Interviewer: What is the target?

Designer: A Streptomyces protein annotated as containing an ATP-dependent DNA ligase family domain. The site combines part of a helix, several strands and neighboring loops. Every structure here is computed, and every verdict on binding is a prediction rather than a measurement.

Interviewer: The target sequence is: MSHETPRSLEKDGFRAQLARYADGRVQLRSRKGTDMTPSFPGIRDAALGHLPDDTTFLDGELVVWEAGRLAFERLQQRLARRGASATAGAQTWPAHLVTGVRAGS

The starting nanobody, numbered sequentially along its chain, is: QVQLVESGGGLVQPGGRLRLSCAASGFIVVLNMIQWYRQSPGTERELVAAILGLGGNTDYGDSVKGRFTISRDNAKTTVYLEMNSLKPEDTATYYCSAYIRGTQYWGRGTQVTVSS

Predicted structure:
């Protein structure tokens, strides 16, 4: 039995745009423009710690990695949380923003 | 083009150490999930370690946790697997892999053999 990453699990994320503005603000937005930042404090912290402090925009896919796989159901649960519940969710199911390069040339 | 090239494999005695390198090009290493997998003849390929996007969180397979460390050098576009306290059961072909926008890319692998 070969290892495989199921295609649906690898695609089971939310398209999202991360913005880090020159004034230090960070915003995570969905394709529809919804501000998801309150649900994902870990993404904000990672952006502040790892991106330059000039204005930066990144398009990517928001995912949760759990036990060696992408876990869309956990990602959906994270999006419903705010405040203390979002902080607890971030500790239990850390979320990550990943970006890509097109396959081929 | 996405390319992943593994190096650093070889023959080592039990209890020894090796450092594998994965040279990556064609994508932004710090912004993507990079993994090491391994496969022995007659077995399924298994996850060894992963480094997870911008925040750099890591995950490890149970059999290597505490012995192996994944890391990256974003300036050199390289991901490493530091392997310590090697055992004969660690003998395998080790593959570097990247998850990029829903697609999994693979290197050709590097052989690690742990034997007396």
């Amino acid at each position: 039995m070969s290892h495989e990453t199921p295609r649906s699990l690898e695609k089971d994320g939310f398209r999202a745009q991360l913005a880090r503005y020159a004034d230090g603000r960070v915003q995570l937005r969905s394709r529809k423009g919804t501000d998801m930042t309150p649900s994902f404090p870990g993404i904000r912290d990672a952006a502040l710690g790892h991106l330059p402090d000039d204005t930066t925009f990144l398009d990517g896919e928001l995912v949760v990695w759990e036990a060696g796989r992408l876990a869309f159901e956990r990602l959906q649960q994270r999006l419903a949380r705010r405040g203390a519940s979002a902080t607890a969710g971030a500790q239990t199911w850390p979320a990550h923003l990943v970006t890509g390069v097109r396959a081929g040339s | 083009q996405v390319q992943l090239v593994e190096s650093g494999g070889g023959l080592v005695q039990p209890g020894g150490r090796l450092r594998l390198s994965c040279a990556a090009s064609g994508f932004i290493v710090v912004l993507n999930m990079i993994q090491w997998y391994r496969q022995s003849p007659g077995t399924e390929r298994e996850l060894v370690a992963a480094i997870l996007g911008l925040g750099g969180n890591t995950d490890y397979g149970d059999s290597v946790k505490g012995r192996f460390t994944i890391s990256r050098d974003n300036a050199k576009t390289t991901v490493y697997l530091e392997m310590n306290s090697l055992k004969p059961e660690d003998t395998a072909t080790y593959y570097c892999s990247a998850y990029i926008r829903g697609t999994q890319y693979w290197g050709r692998g590097t052989q690690v053999t742990v034997s007396s």

How does it sit?

Designer: Its CDR1 lies against target L58, L70, V98 and T99, its CDR2 against A46, H50, W65 and H96, and its CDR3 against L70 and G100. The starting sequence is our initial working design, and each set of mutations is applied to the working design and compared with it.

Interviewer: Take G55E/D59E/Y99W. In CDR2, G55 grazes target A46 and D59 hydrogen-bonds to W65. In CDR3, Y99 rests on target L70.

Designer: Computed binding goes down, and no reliable pose emerges. All three side chains grow, so crowding is plausible, but their effects cannot be separated.

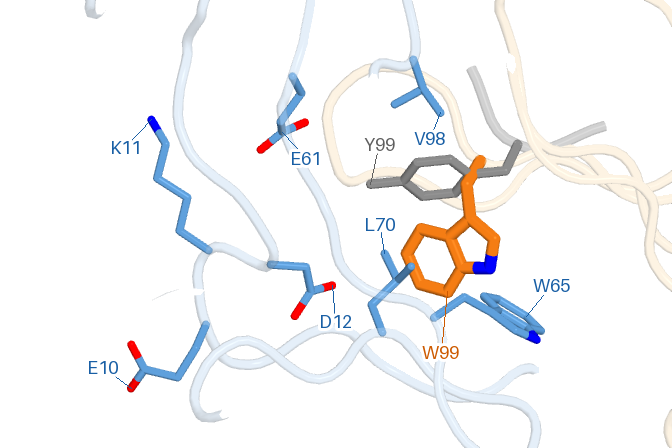
Y99W near target W65, L70 and V98, with the old side chain gray, the new one orange and target residues blue. Dashes in these pictures mark polar contacts in a single prediction; the text goes by what most predictions agree on, which may be fewer bonds.

Interviewer: What about M33L/Y99F? M33, in CDR1, touches target W65, L70 and V98, and Y99 shares L70.

Designer: This design ranks lower. Both mutations are conservative, yet its placement is uncertain, leaving no contacts to explain why.

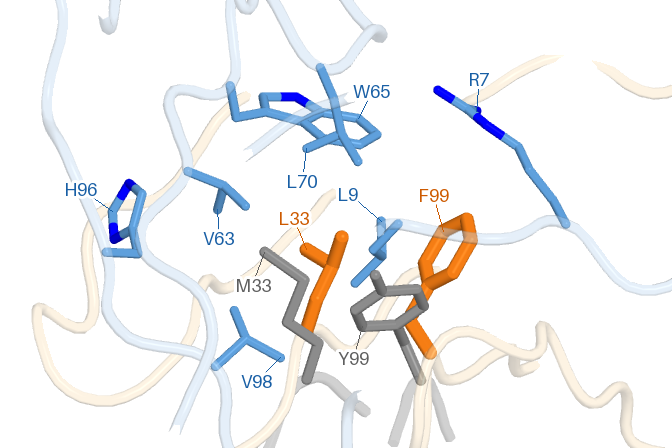
M33L and Y99F with target W65, L70 and V98.

Interviewer: And I28L/G55N/Y99F? I28, in CDR1, brushes target V101, G55 brushes A46, and Y99 meets L70.

Designer: Predicted binding is essentially unchanged, so we keep the start. L28 skims target T99 and G100, N55 skims H50 and H96, and F99 still covers L70. The tyrosine hydroxyl seems dispensable here.

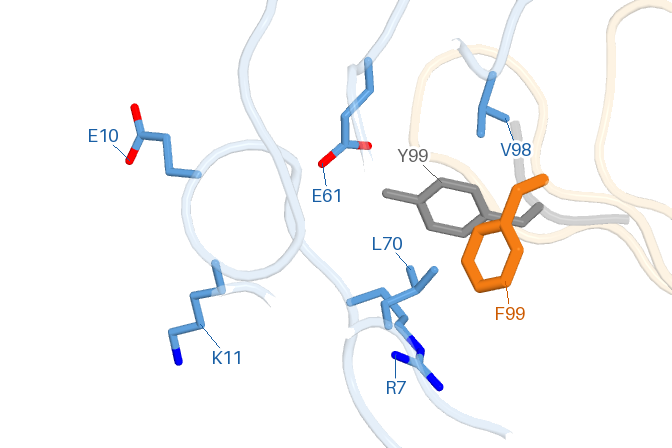
Y99F beside target L70 and V98.

Interviewer: L52Q/G55W/N57L is all in CDR2. L52 lies on target W65 and H96, with a backbone hydrogen bond to the latter. G55 is near A46, and N57 leans on H96.

Designer: The modelled interface deteriorates, with no dependable pose. Polar glutamine may cover the aromatic rings less well than leucine, or tryptophan may be too large at 55.

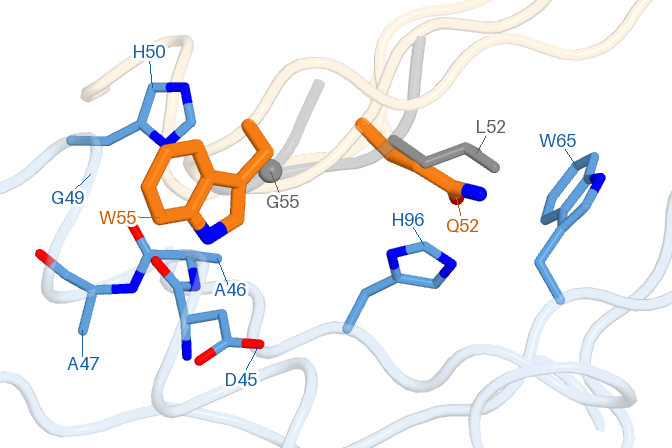
L52Q and G55W overlaid on the earlier pose, near target A46, H50, W65 and H96.

Interviewer: How about V30I/M33F/I100V? V30, in CDR1, has no lasting contact, M33 meets target W65, L70 and V98, and I100, in CDR3, meets G100.

Designer: The set is predicted to be damaging, and the pose is unresolved. A rigid ring may fit poorly where flexible methionine sits, though it is not tested alone.

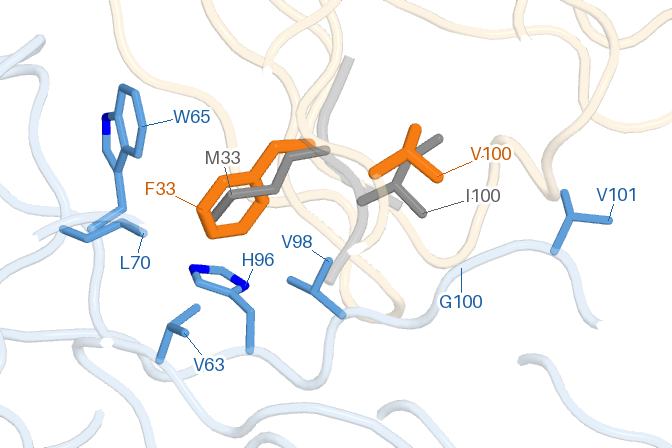
M33F and I100V among target W65, L70, V98 and G100.

Interviewer: Now M33L/G55A/Y99F, where M33 contacts target W65, L70 and V98, G55 grazes A46, and Y99 contacts L70.

Designer: Computed binding goes up sharply, and this becomes the working design. The nanobody shifts: L33 rests on target V98, F99 on L9 and L70, and A55 brushes A46 and H50. Binder L31 loses its packing on L58 and T99, and I100 leaves G100. Since M33L/Y99F alone ranks lower, G55A makes the difference in this background. Its contacts are light, so it may act by restraining a flexible loop.

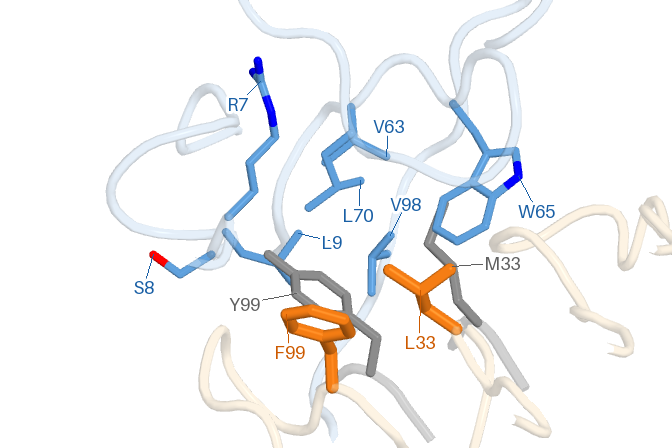
M33L and Y99F near target L9, L70 and V98.

Interviewer: What does V30F/N32R do? V30 now skims target V101. N32, also in CDR1, packs against V98 and T99 and hydrogen-bonds to T99, including its backbone.

Designer: Predicted binding is reduced. In a shifted pose, F30 grazes target T99 and G100, R32 lies against both, and L33 gains W65 and L70. The hydrogen bonds from position 32 disappear, which may be a cost in this pose.

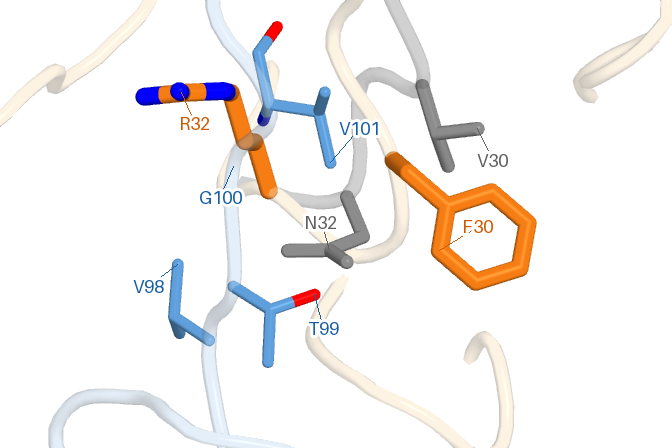
V30F and N32R by target V98, T99, G100 and V101.

Interviewer: Consider F27L/Q35N/G102L. In CDR1, F27 has no stable partner and Q35 rests on target W65. In CDR3, G102 brushes target L9.

Designer: It ranks lower, despite new contacts. The pose moves, with L27 reaching target R102, L102 reaching L9 and F72, L33 meeting W65, and framework Y37 hydrogen-bonding to the G68 backbone. But N35 nearly leaves W65, L54 leaves H50, and binder R101 approaches the similarly charged target R15. Those costs may outweigh the gains.

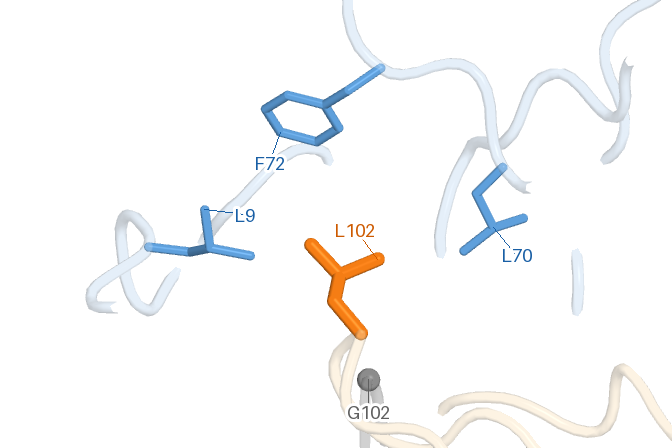
G102L near target L9, L70 and F72, with the old binder overlaid on the new pose.

Interviewer: And N32I/L54D/I100L? N32 hydrogen-bonds to target T99, and I100 has no regular contact. L54, in CDR2, sits against target H50 and L51 and pairs with L97 through the backbone.

Designer: The modelled interface deteriorates badly, and no credible pose remains. Isoleucine lacks side-chain hydrogen bonding, and aspartate brings charge to a largely nonpolar patch. Either could be responsible.

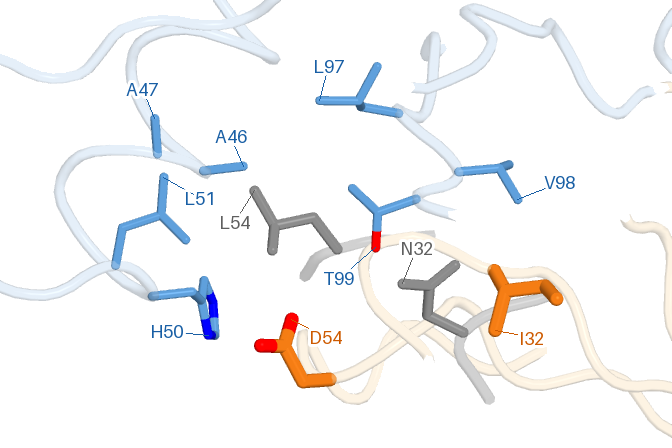
N32I and L54D overlaid on the earlier pose, near target H50, L51, L97 and T99.

Interviewer: N32E/L54V/A55P also changes the partners of target T99, H50 and L51, plus A55, which skims A46 and H50.

Designer: Computed binding goes down steeply, with the placement in doubt. Valine may be too short to reach the helix, proline may distort CDR2, or glutamate may be unsuited to its surroundings.

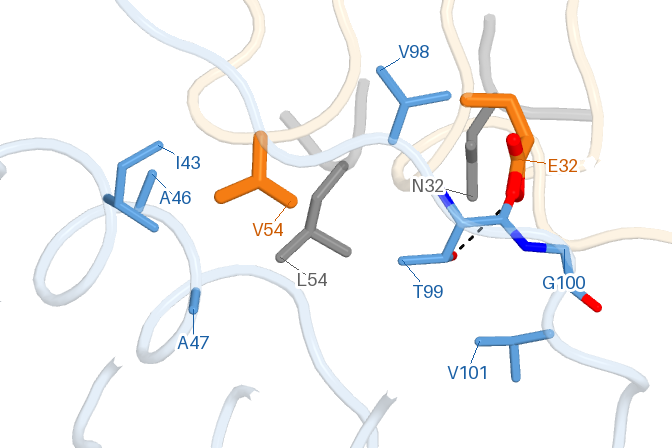
N32E and L54V with target A46, A47, V98 and T99.

Interviewer: What of I28V/L33H/G53N? I28 now lies on target A103 and L33 on V98, while G53, in CDR2, brushes H96, L97 and V98.

Designer: These mutations are predicted to be very damaging, and give no trustworthy pose. Histidine adds polarity among hydrophobic residues, and the target strand may leave little room for a side chain at 53.

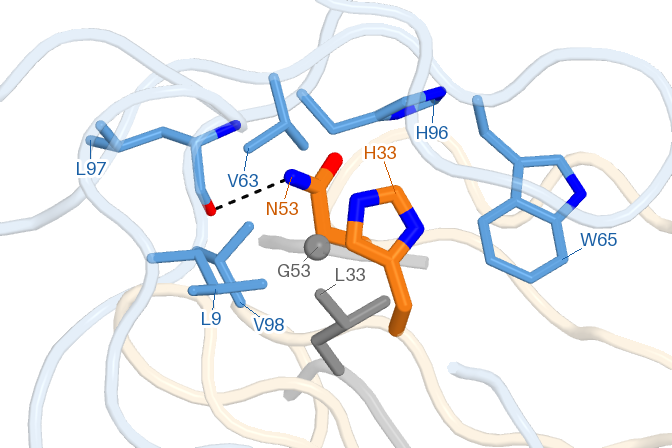
L33H and G53N near target W65, H96, L97 and V98.

Interviewer: Then I28A/L52R/F99L. I28 contacts target A103, L52 contacts W65 and H96, and F99 contacts L9 and L70.

Designer: It ranks far lower and has no settled pose. Both polar replacements of L52 so far occur in weaker designs, suggesting a hydrophobic preference, though trimming the other two side chains may contribute.

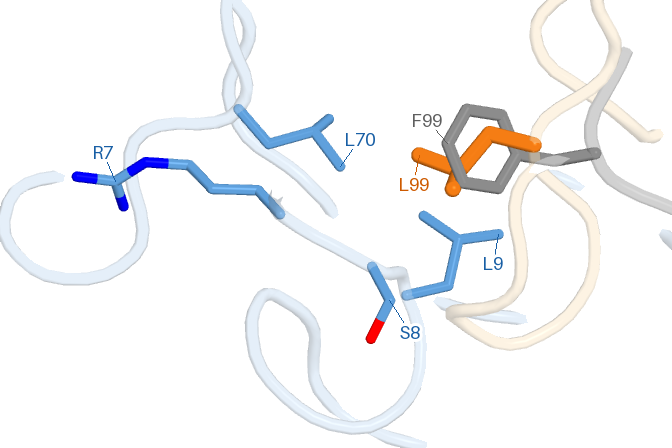
F99L overlaid on the earlier pose, beside target L9 and L70.

Interviewer: How does I28P/N32R/T103R fare? I28 touches target A103, N32 engages V98 and T99, and T103, in CDR3, has no consistent contact.

Designer: Predicted binding is greatly improved, making this the working design. The pose shifts, and R32 both packs against and hydrogen-bonds to target T99. L31 regains T99, with a backbone hydrogen bond, L33 trades V98 for W65, and L54 loses its backbone bond to L97. Neither P28 nor R103 holds a contact, so they may act indirectly, perhaps through loop shape. N32R also appears in a lower-ranked design, so context evidently matters.

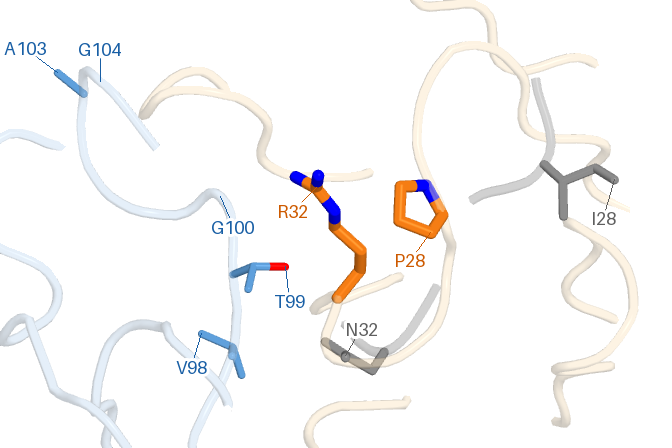
I28P and N32R near target T99, G100 and A103.

Interviewer: Take L31P/R32S/R103D. L31 lies on target L58 and T99 and bonds to the T99 backbone, R32 also hydrogen-bonds to T99, and R103 has no stable partner.

Designer: The modelled interface deteriorates markedly. The pose moves, and S32 bonds to the target T99 backbone, but P31 and D103 hold no contact. Binder N57 loses a hydrogen bond to H96, I100 loses one to G100, and F99 leaves V101. Proline has neither leucine's reach nor a backbone NH, which may loosen CDR1.

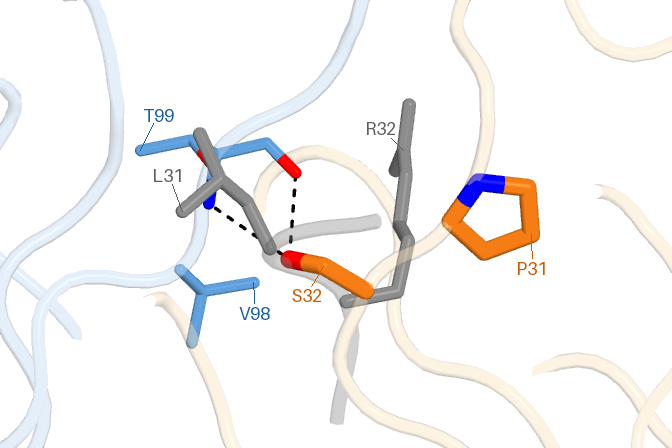
L31P and R32S by target V98 and T99, with the old binder overlaid on the new pose.

Interviewer: And L31Y/L33Y/L54Y? L31 meets target L58 and T99, L33 meets W65 and L70, and L54 meets A46, H50 and L51.

Designer: Predicted binding is heavily reduced, with no convincing pose. Three larger, more polar rings probably overfill spaces that suit leucine.

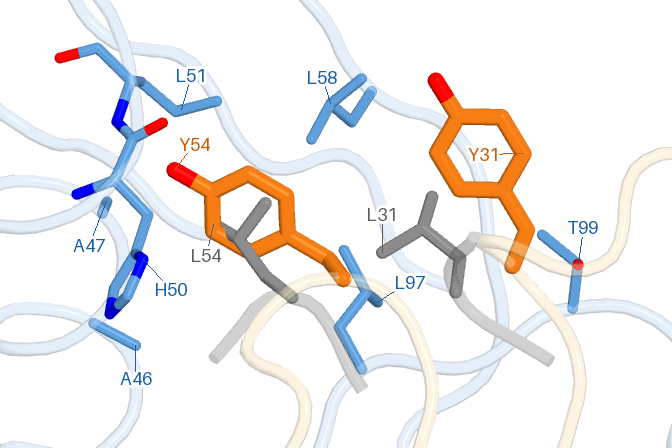
L31Y and L54Y overlaid on the earlier pose, near target H50, L51, L58 and T99.

Interviewer: What about V30F/I34M in CDR1? V30 just brushes target T99, and I34 has no lasting contact.

Designer: The pair is predicted to be advantageous and is carried into the working design. F30 reaches target L58, while M34 makes no steady contact. Hydrogen bonds from L31 and R32 to T99, and from N57 to H96, are lost. The added hydrophobic packing may outweigh them, though M34 could help internally. In the earlier V30F design, the ring does not reach L58.

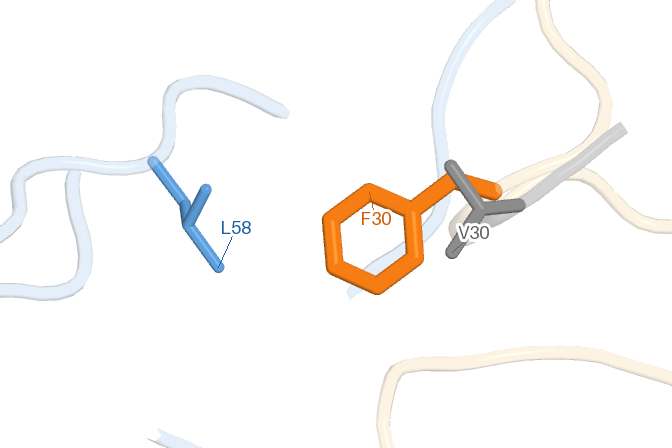
V30F beside target L58.

Interviewer: And L33Y/N57D? L33 rests on target W65 and L70, and N57 on H96.

Designer: Computed binding goes down. Y33 keeps both partners, D57 adds a hydrogen bond to target H96, and L31 and R32 recover theirs to T99. The contacts don't explain the decline, although partly burying a hydroxyl or a charge could be costly.

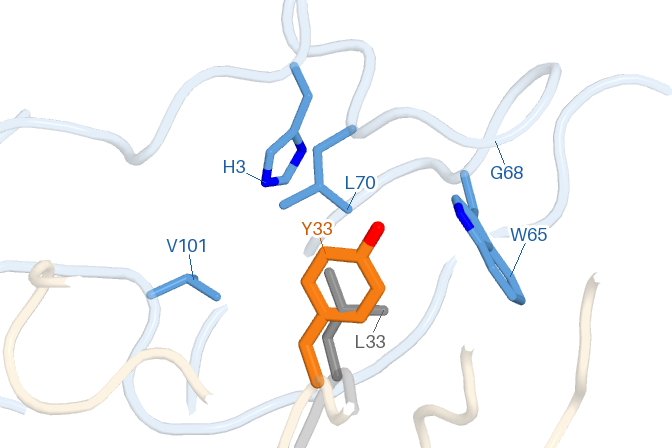
L33Y near target W65 and L70.

Interviewer: Which design is best overall?

Designer: The one carrying I28P/V30F/N32R/M33L/I34M/G55A/Y99F/T103R. It ranks far higher than the start, and its interface is confidently predicted.

Its sequence is: QVQLVESGGGLVQPGGRLRLSCAASGFPVFLRLMQWYRQSPGTERELVAAILGLAGNTDYGDSVKGRFTISRDNAKTTVYLEMNSLKPEDTATYYCSAFIRGRQYWGRGTQVTVSS

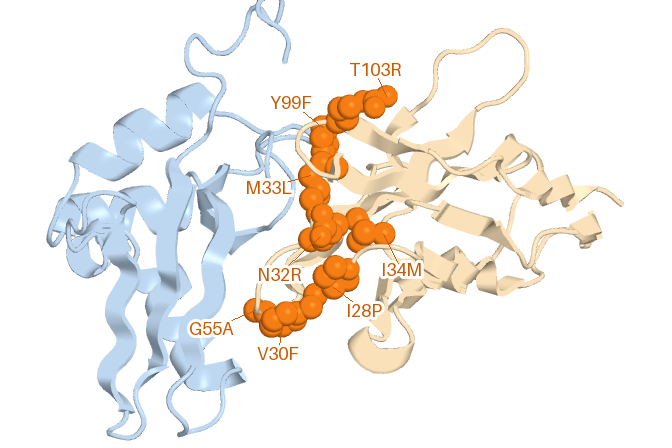
The final complex, with the target pale blue, the binder pale orange and side chains differing from the start as orange spheres.

Interviewer: So what does this target want from a binder?

Designer: The predictions favor well-fitted hydrophobic coverage. Binder F30 and L31 cover target L58, with L31 also on V98 and T99, and the long R32 side chain lies along T99. Target W65 is surrounded by binder L33, L47, A50, L52 and a hydrogen-bonding D59. L33 also covers target L70, while L52 and N57 meet H96. Against the target helix, the predictions favor leucine at 54 and a small alanine at 55. In CDR3, F99 covers target V101, and binder R101 and G102 make backbone hydrogen bonds to the same loop.

They disfavor designs with rings at 33, polar or charged residues at 52 and 54, proline or tyrosine at 31, and proline or large side chains at 55, although all of these come with other mutations. Extra hydrogen bonds do not guarantee better predicted binding, and a mutation in a lower-ranked design can still belong in a higher-ranked one with different partners.